Tuning a nanobody against a DUF2147 domain-containing protein

This site asks a binder to cover a greasy patch of beta strands, rich in methionine, isoleucine and aromatic side chains, while also accommodating nearby acidic and amide groups that are costly to strip of water. The target is a DUF2147 domain-containing protein from Candidatus Opimibacter skivensis, and the binder is a 115-residue nanobody. All structures and binding effects here are predicted by a model, not measured at the bench.

Target sequence: MKTLLSTLIFFLMGLTSIYPQDYSLVGTWQGTKDGETGKFIFDKKGYAIMDQGGEKIGGKKYIAQGMTLKVIYDVNPTTDPKTIDFIIKKVDDDTEITRMVGIYKFVNEKTLILNLNTLDKVRPRKFDPHGEDQIVLSKIR

Starting nanobody: QVQLQESGGGLVQPGGSLRLSCAASGSRISFYVVGWYRQPPGKQREWVATIYPGGRTEYADSVKGRFAISRDNAKNTVYLQMNDLKPEDTAVYYCNAKRFFLESWGQGTQVTVSS

Predicted structure:
Amino acid sequence: MKTLLSTLIFFLMGLTSIYPQDYSLVGTWQGTKDGETGKFIFDKKGYAIMDQGGEKIGGKKYIAQGMTLKVIYDVNPTTDPKTIDFIIKKVDDDTEITRMVGIYKFVNEKTLILNLNTLDKVRPRKFDPHGEDQIVLSKIR
Amino acid sequence: QVQLQESGGGLVQPGGSLRLSCAASGSRISFYVVGWYRQPPGKQREWVATIYPGGRTEYADSVKGRFAISRDNAKNTVYLQMNDLKPEDTAVYYCNAKRFFLESWGQGTQVTVSS
Repeated sequence: MKTLLSTLIFFLMGLTSIYPQDYSLVGTWQGTKDGETGKFIFDKKGYAIMDQGGEKIGGKKYIAQGMTLKVIYDVNPTTDPKTIDFIIKKVDDDTEITRMVGIYKFVNEKTLILNLNTLDKVRPRKFDPHGEDQIVLSKIR
Repeated sequence: QVQLQESGGGLVQPGGSLRLSCAASGSRISFYVVGWYRQPPGKQREWVATIYPGGRTEYADSVKGRFAISRDNAKNTVYLQMNDLKPEDTAVYYCNAKRFFLESWGQGTQVTVSS
């Protein structure tokens, strides 16, 4: 009975591992592309930061061009590919200034592939391992 | 916010060469997608070349094989080497730097190719 019960519990835990898993984006993700290292930081409150060499852009409060801005990330994990938007808003009145549109997928809990269009508002339709807008990220926190 | 200053423009004869510089301050230029653009007399600004943070480059068809974009991280400067210049290359040349949602332009440098 204990052996059968232990096997059933392990099997059920294994089954939950093969279902579509909504791994969390929350955390710090580091990637290197063509010799340059950068980080994306996603917090539980929905703010995103891009960090290269300690230069942080975004988050809850970021001052640029005479404005106080915030950067929010918004995901749809139910689409294929899954979508992510980075939405830049004025802190004072919540006015959307612009957004960047992308797609993402988890390879596993600690490996994320992000494809983000920073040039125009056209969402990428597929992942391209050789594309300039695609980066592989490892969770470091 | 990054600030950009172009230099190196001037008057040159057809077939000649010039090297443009885009010096950056306030941030590290290697973090940016950096582009050269040009505005010919009476025409709209057009894309010329791009260098990515990792060092990959792209060129407009009209300049492939004649122009080379490069970056010197120690000097915080992006260059455009322009060879085999033609009268149709006459324009004000601008550098542009993009990073995440941020974009900056320089003030431009005049290139004139004339006999």

Numbering runs sequentially along each chain, with no antibody scheme. At the start, the binder's CDR3 lays Phe100, Phe101 and Leu102 on the greasy patch, CDR1 meets target Gln52 and Glu55, and CDR2 meets target Glu132. Each step mutates the parent, meaning the best design so far.

The first step, R99I in CDR3, leaves predicted affinity about the same. Isoleucine keeps arginine's packing against target Met50, Gln52 and Ile57 but gives up its hydrogen bonds and its salt bridge to Glu55, suggesting that these polar links add little net benefit. The parent keeps Arg99.

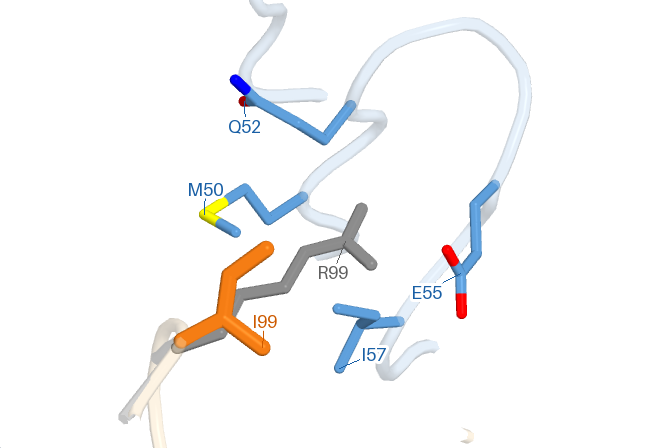
R99I, with the old side chain gray, the new one orange, and target Met50, Gln52, Glu55 and Ile57 blue. Throughout, dashed lines are the polar contacts of just the one model drawn; some don't hold up in repeat predictions, and the text doesn't count them.

With F101L in CDR3, computed binding goes down. The phenylalanine touches target Ile57, Tyr62, Leu69, Val71, Ile88 and Met100, whereas leucine retains only Met100 and shifts toward the target's Thr98 and Arg99. The smaller side chain seems to cover the patch less well, and Phe101 stays.

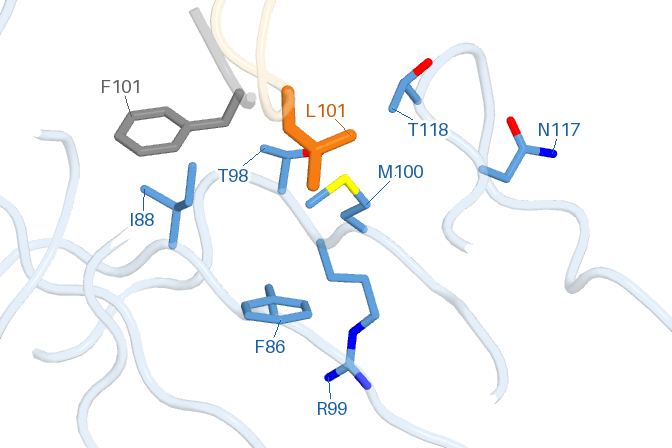
F101L among target Phe86, Ile88, Thr98, Arg99 and Met100.

G54S in CDR2 comes out ahead in the prediction. Glycine only grazes target Asp34, while serine hydrogen-bonds to target Glu132. Giving that carboxylate another donor plausibly outweighs the CDR3 contacts lost elsewhere, and Ser54 joins the parent.

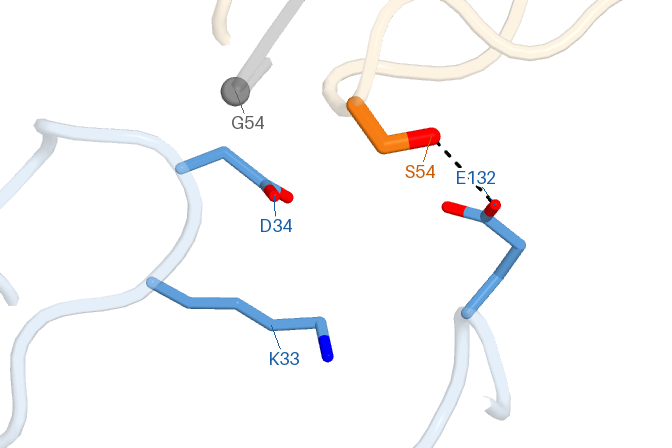
G54S beside target Lys33, Asp34 and Glu132.

R56V, in the same loop, is expected to be a much weaker binder. Valine still rests against target Glu132 but cannot replace arginine's salt bridge to it, so the charge pairing is probably what matters. Arg56 is retained.

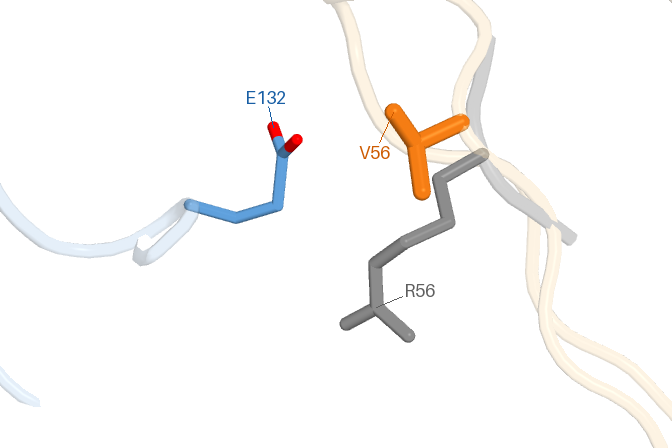
R56V next to target Glu132.

Predicted affinity is higher with P53R, also in CDR2. Proline hardly reaches target Asp34, whereas arginine forms a salt bridge with target Asp133. A long, positive side chain appears to suit this acidic loop, and the mutation is carried forward.

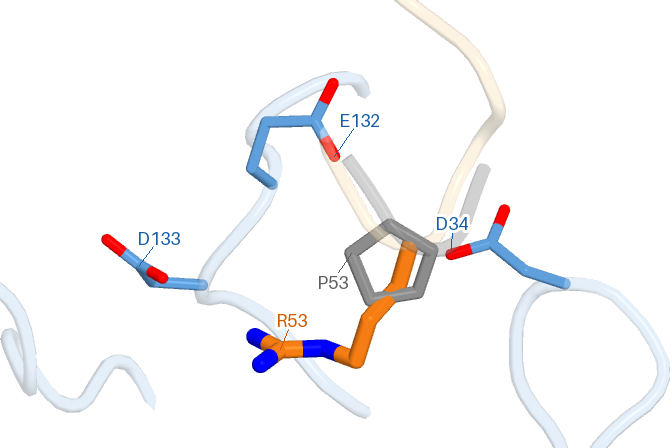
P53R with target Asp34, Glu132 and Asp133.

F101I ranks far lower and is dropped. Isoleucine touches the same target residues as the parent's ring, namely Ile57, Tyr62, Val71, Ile88 and Met100, so the contacts do not explain the loss. A branched side chain may simply fit this space less snugly than a flat ring.

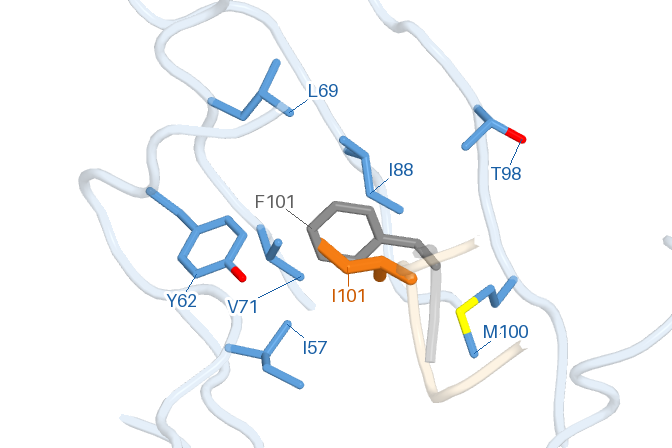
F101I among target Ile57, Tyr62, Val71, Ile88 and Met100.

The next step pairs R99N with L102V, and computed binding goes down. Asn99 keeps a hydrogen bond to target Gln52 but loses arginine's packing and salt bridge, while Val102 holds target Ile57 and lets go of Tyr62. Binder Phe100 also loses some packing. Both shorter side chains could contribute, and neither is kept.

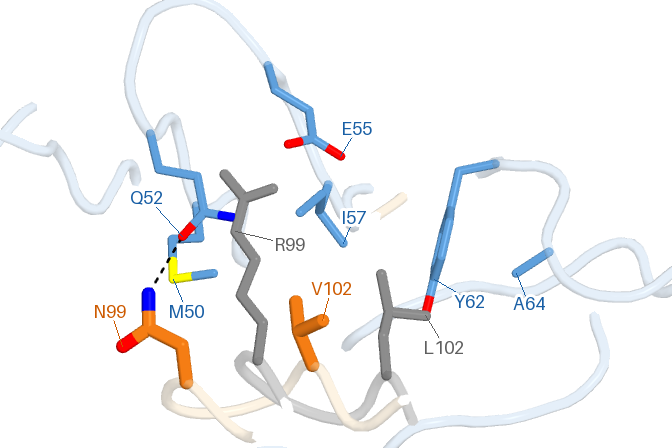
R99N and L102V near target Gln52, Glu55, Ile57 and Tyr62.

Together, F31Y in CDR1 and R99L rank higher, making a new parent. Tyr31 lies against target Glu36, Gln52 and Glu55 just as phenylalanine does. Leu99 gives up arginine's polar links but still covers target Gln52 and Ile57, and binder Gln1 picks up contacts with target Ile63 and Ala64. A hydroxyl may suit the polar rim and leucine the greasy edge, but neither mutation can be credited alone.

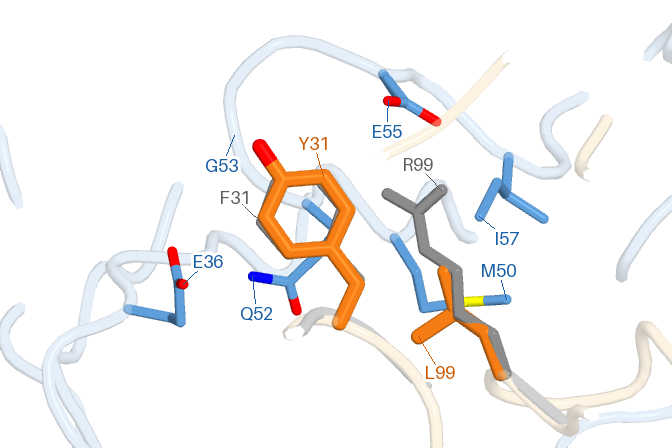
F31Y and R99L with target Glu36, Gln52, Glu55 and Ile57.

K98Y with F100L comes out far behind in the prediction, and both are discarded. Tyr98 leans on target Leu119 as lysine does. Leu100 keeps target Met50, Ile57 and Met100 but no longer reaches Phe40. Losing that ring-to-ring contact is a plausible cause, though so is removing a positive charge near an acidic surface.

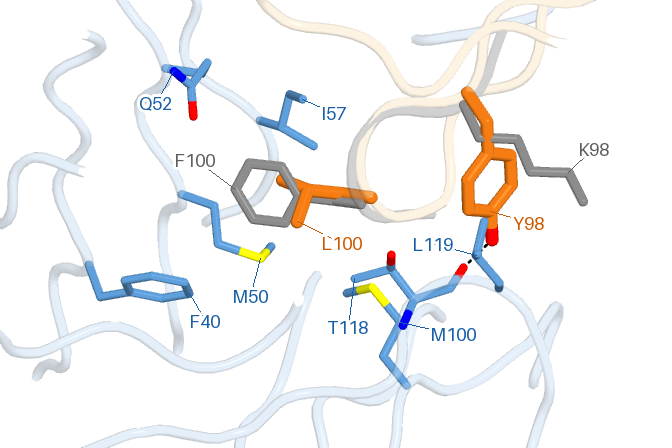
K98Y and F100L near target Phe40, Met50, Ile57, Met100 and Leu119.

Y31R lowers predicted affinity. Arginine gains a salt bridge to target Glu55 and a hydrogen bond to the backbone of target Gly53, but sacrifices the ring's packing against Glu36 and Glu55. Even among acids, a broad aromatic face seems to be worth more here than a charge, and Tyr31 stays.

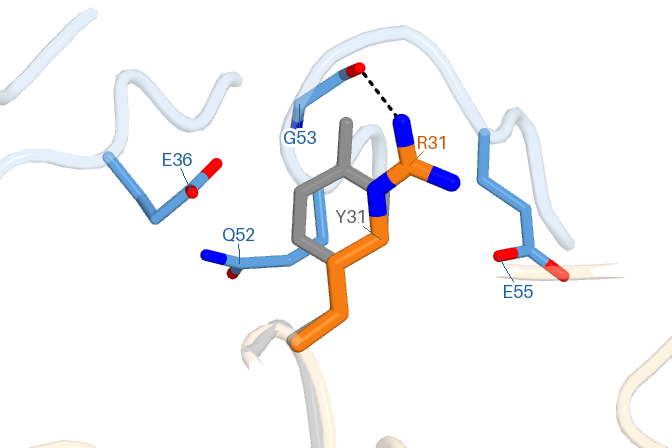
Y31R beside target Glu36, Gln52, Gly53 and Glu55.

Combining F100L with L102F sends computed binding sharply down. Phe102 adds target Tyr62 and Ala64 to leucine's contact with Ile57, but Leu100 loses target Phe40 and Ile57, and binder Gln1, Tyr31 and Leu99 also shed contacts. This step cannot divide the blame between the mutations, and the parent is unchanged.

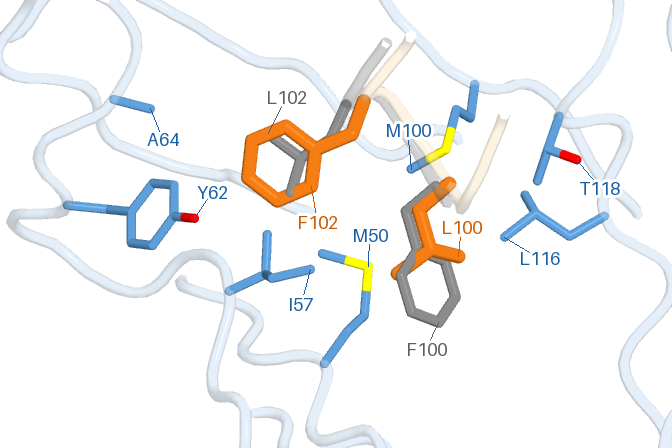
F100L and L102F among target Met50, Ile57, Tyr62, Ala64 and Met100.

Y31W ranks about level with the parent. Tryptophan preserves tyrosine's packing, extends it to target Gly53 and hydrogen-bonds to target Glu36, while binder Ser27 loses its hydrogen bond to target Glu55. The gains and the loss may cancel, and the parent keeps tyrosine.

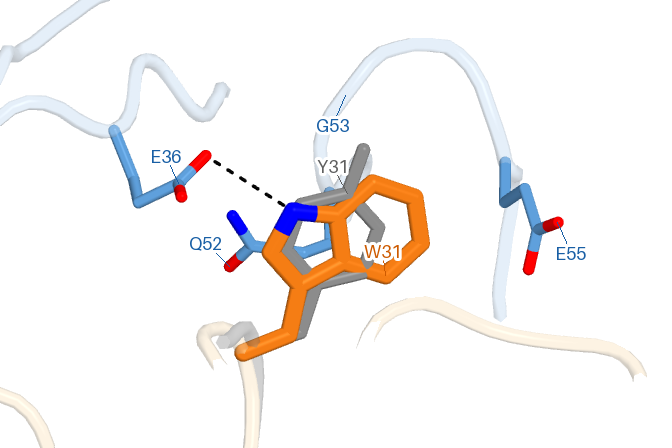
Y31W beside target Glu36, Gln52, Gly53 and Glu55.

With L99G, the design is expected to be a far weaker binder. Leucine's packing against target Gln52 and Ile57 disappears, and glycine merely brushes target Thr118. The binder's Phe100 and Phe101 also change partners, hinting that a side chain here helps position the loop. Leu99 remains.

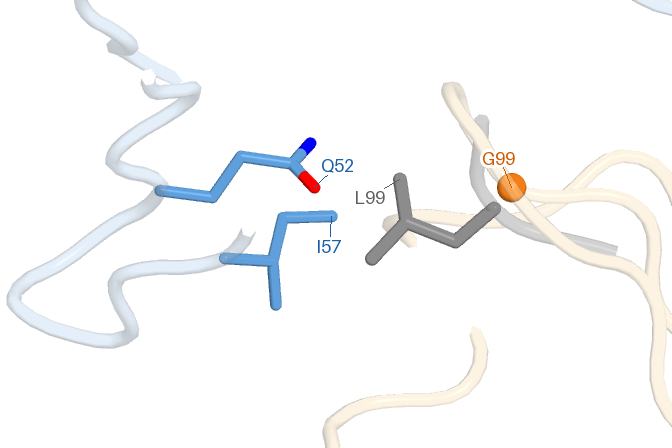
L99G near target Gln52 and Ile57.

L102F on its own gives much lower predicted affinity and is rejected. Either side chain touches target Ile57, and contacts elsewhere are both gained and lost, so they offer no clear explanation. The larger ring may push CDR3 into a less favorable seat. This mutation could therefore account for the earlier loss alongside F100L.

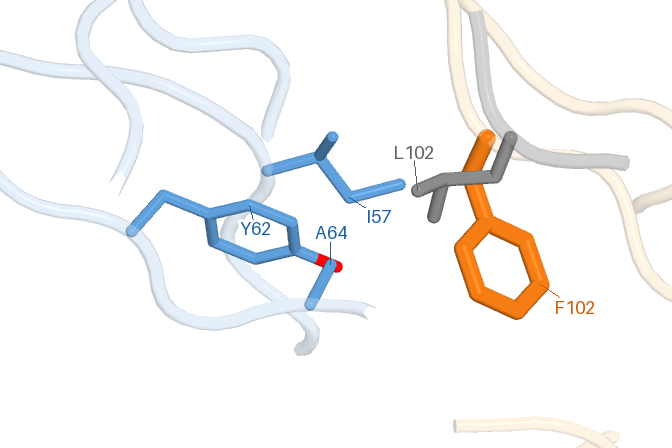
L102F with target Ile57, Tyr62 and Ala64.

F101Y comes out behind in the prediction, so phenylalanine stays. Tyrosine keeps the ring's contacts except the one with target Tyr62, and its hydroxyl finds no hydrogen-bond partner on the target. An unpaired polar group in such greasy surroundings is probably costly.

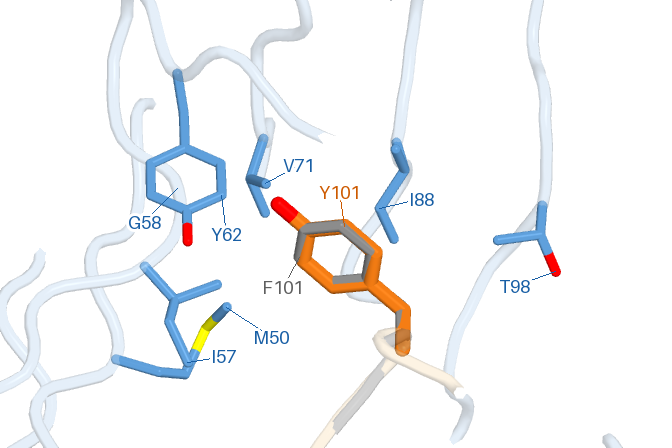
F101Y among target Met50, Ile57, Tyr62, Val71 and Ile88.

The best design overall carries F31Y, P53R, G54S and R99L. It ranks far higher than the starting nanobody, and its interface is predicted with confidence.

Final nanobody: QVQLQESGGGLVQPGGSLRLSCAASGSRISYYVVGWYRQPPGKQREWVATIYRSGRTEYADSVKGRFAISRDNAKNTVYLQMNDLKPEDTAVYYCNAKLFFLESWGQGTQVTVSS

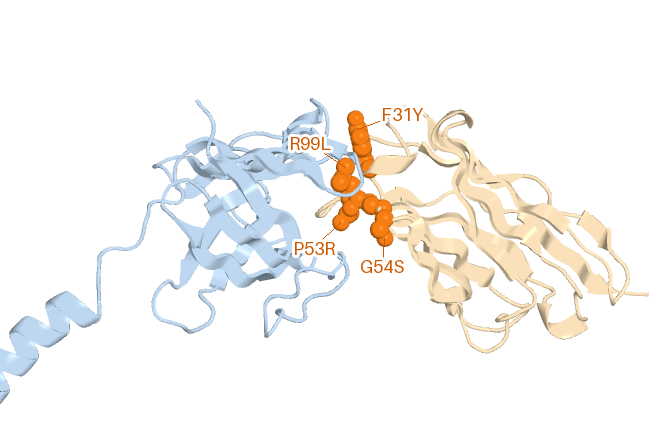
The whole final complex, with the target pale blue, the binder pale orange and the side chains that differ from the start as orange spheres.

The predictions favor a binder with a closely fitted hydrophobic CDR3 over target Met50, Ile57 and Met100. Binder position 101 prefers phenylalanine to leucine, isoleucine or tyrosine. Phe100 looks worth keeping, although it is only ever replaced alongside another mutation. Position 99 wants enough nonpolar bulk to pack, with charge optional and glycine to be avoided, and position 102 favors leucine over phenylalanine.

Around that core, the predictions favor an aromatic ring over arginine at binder position 31, and positive charges and hydrogen-bond donors in CDR2. Ser54 and Arg56 both engage target Glu132, and the Arg56 salt bridge is one to preserve. Binder Arg53 is also favored, though its bridge to target Asp133 is not among the final model's contacts.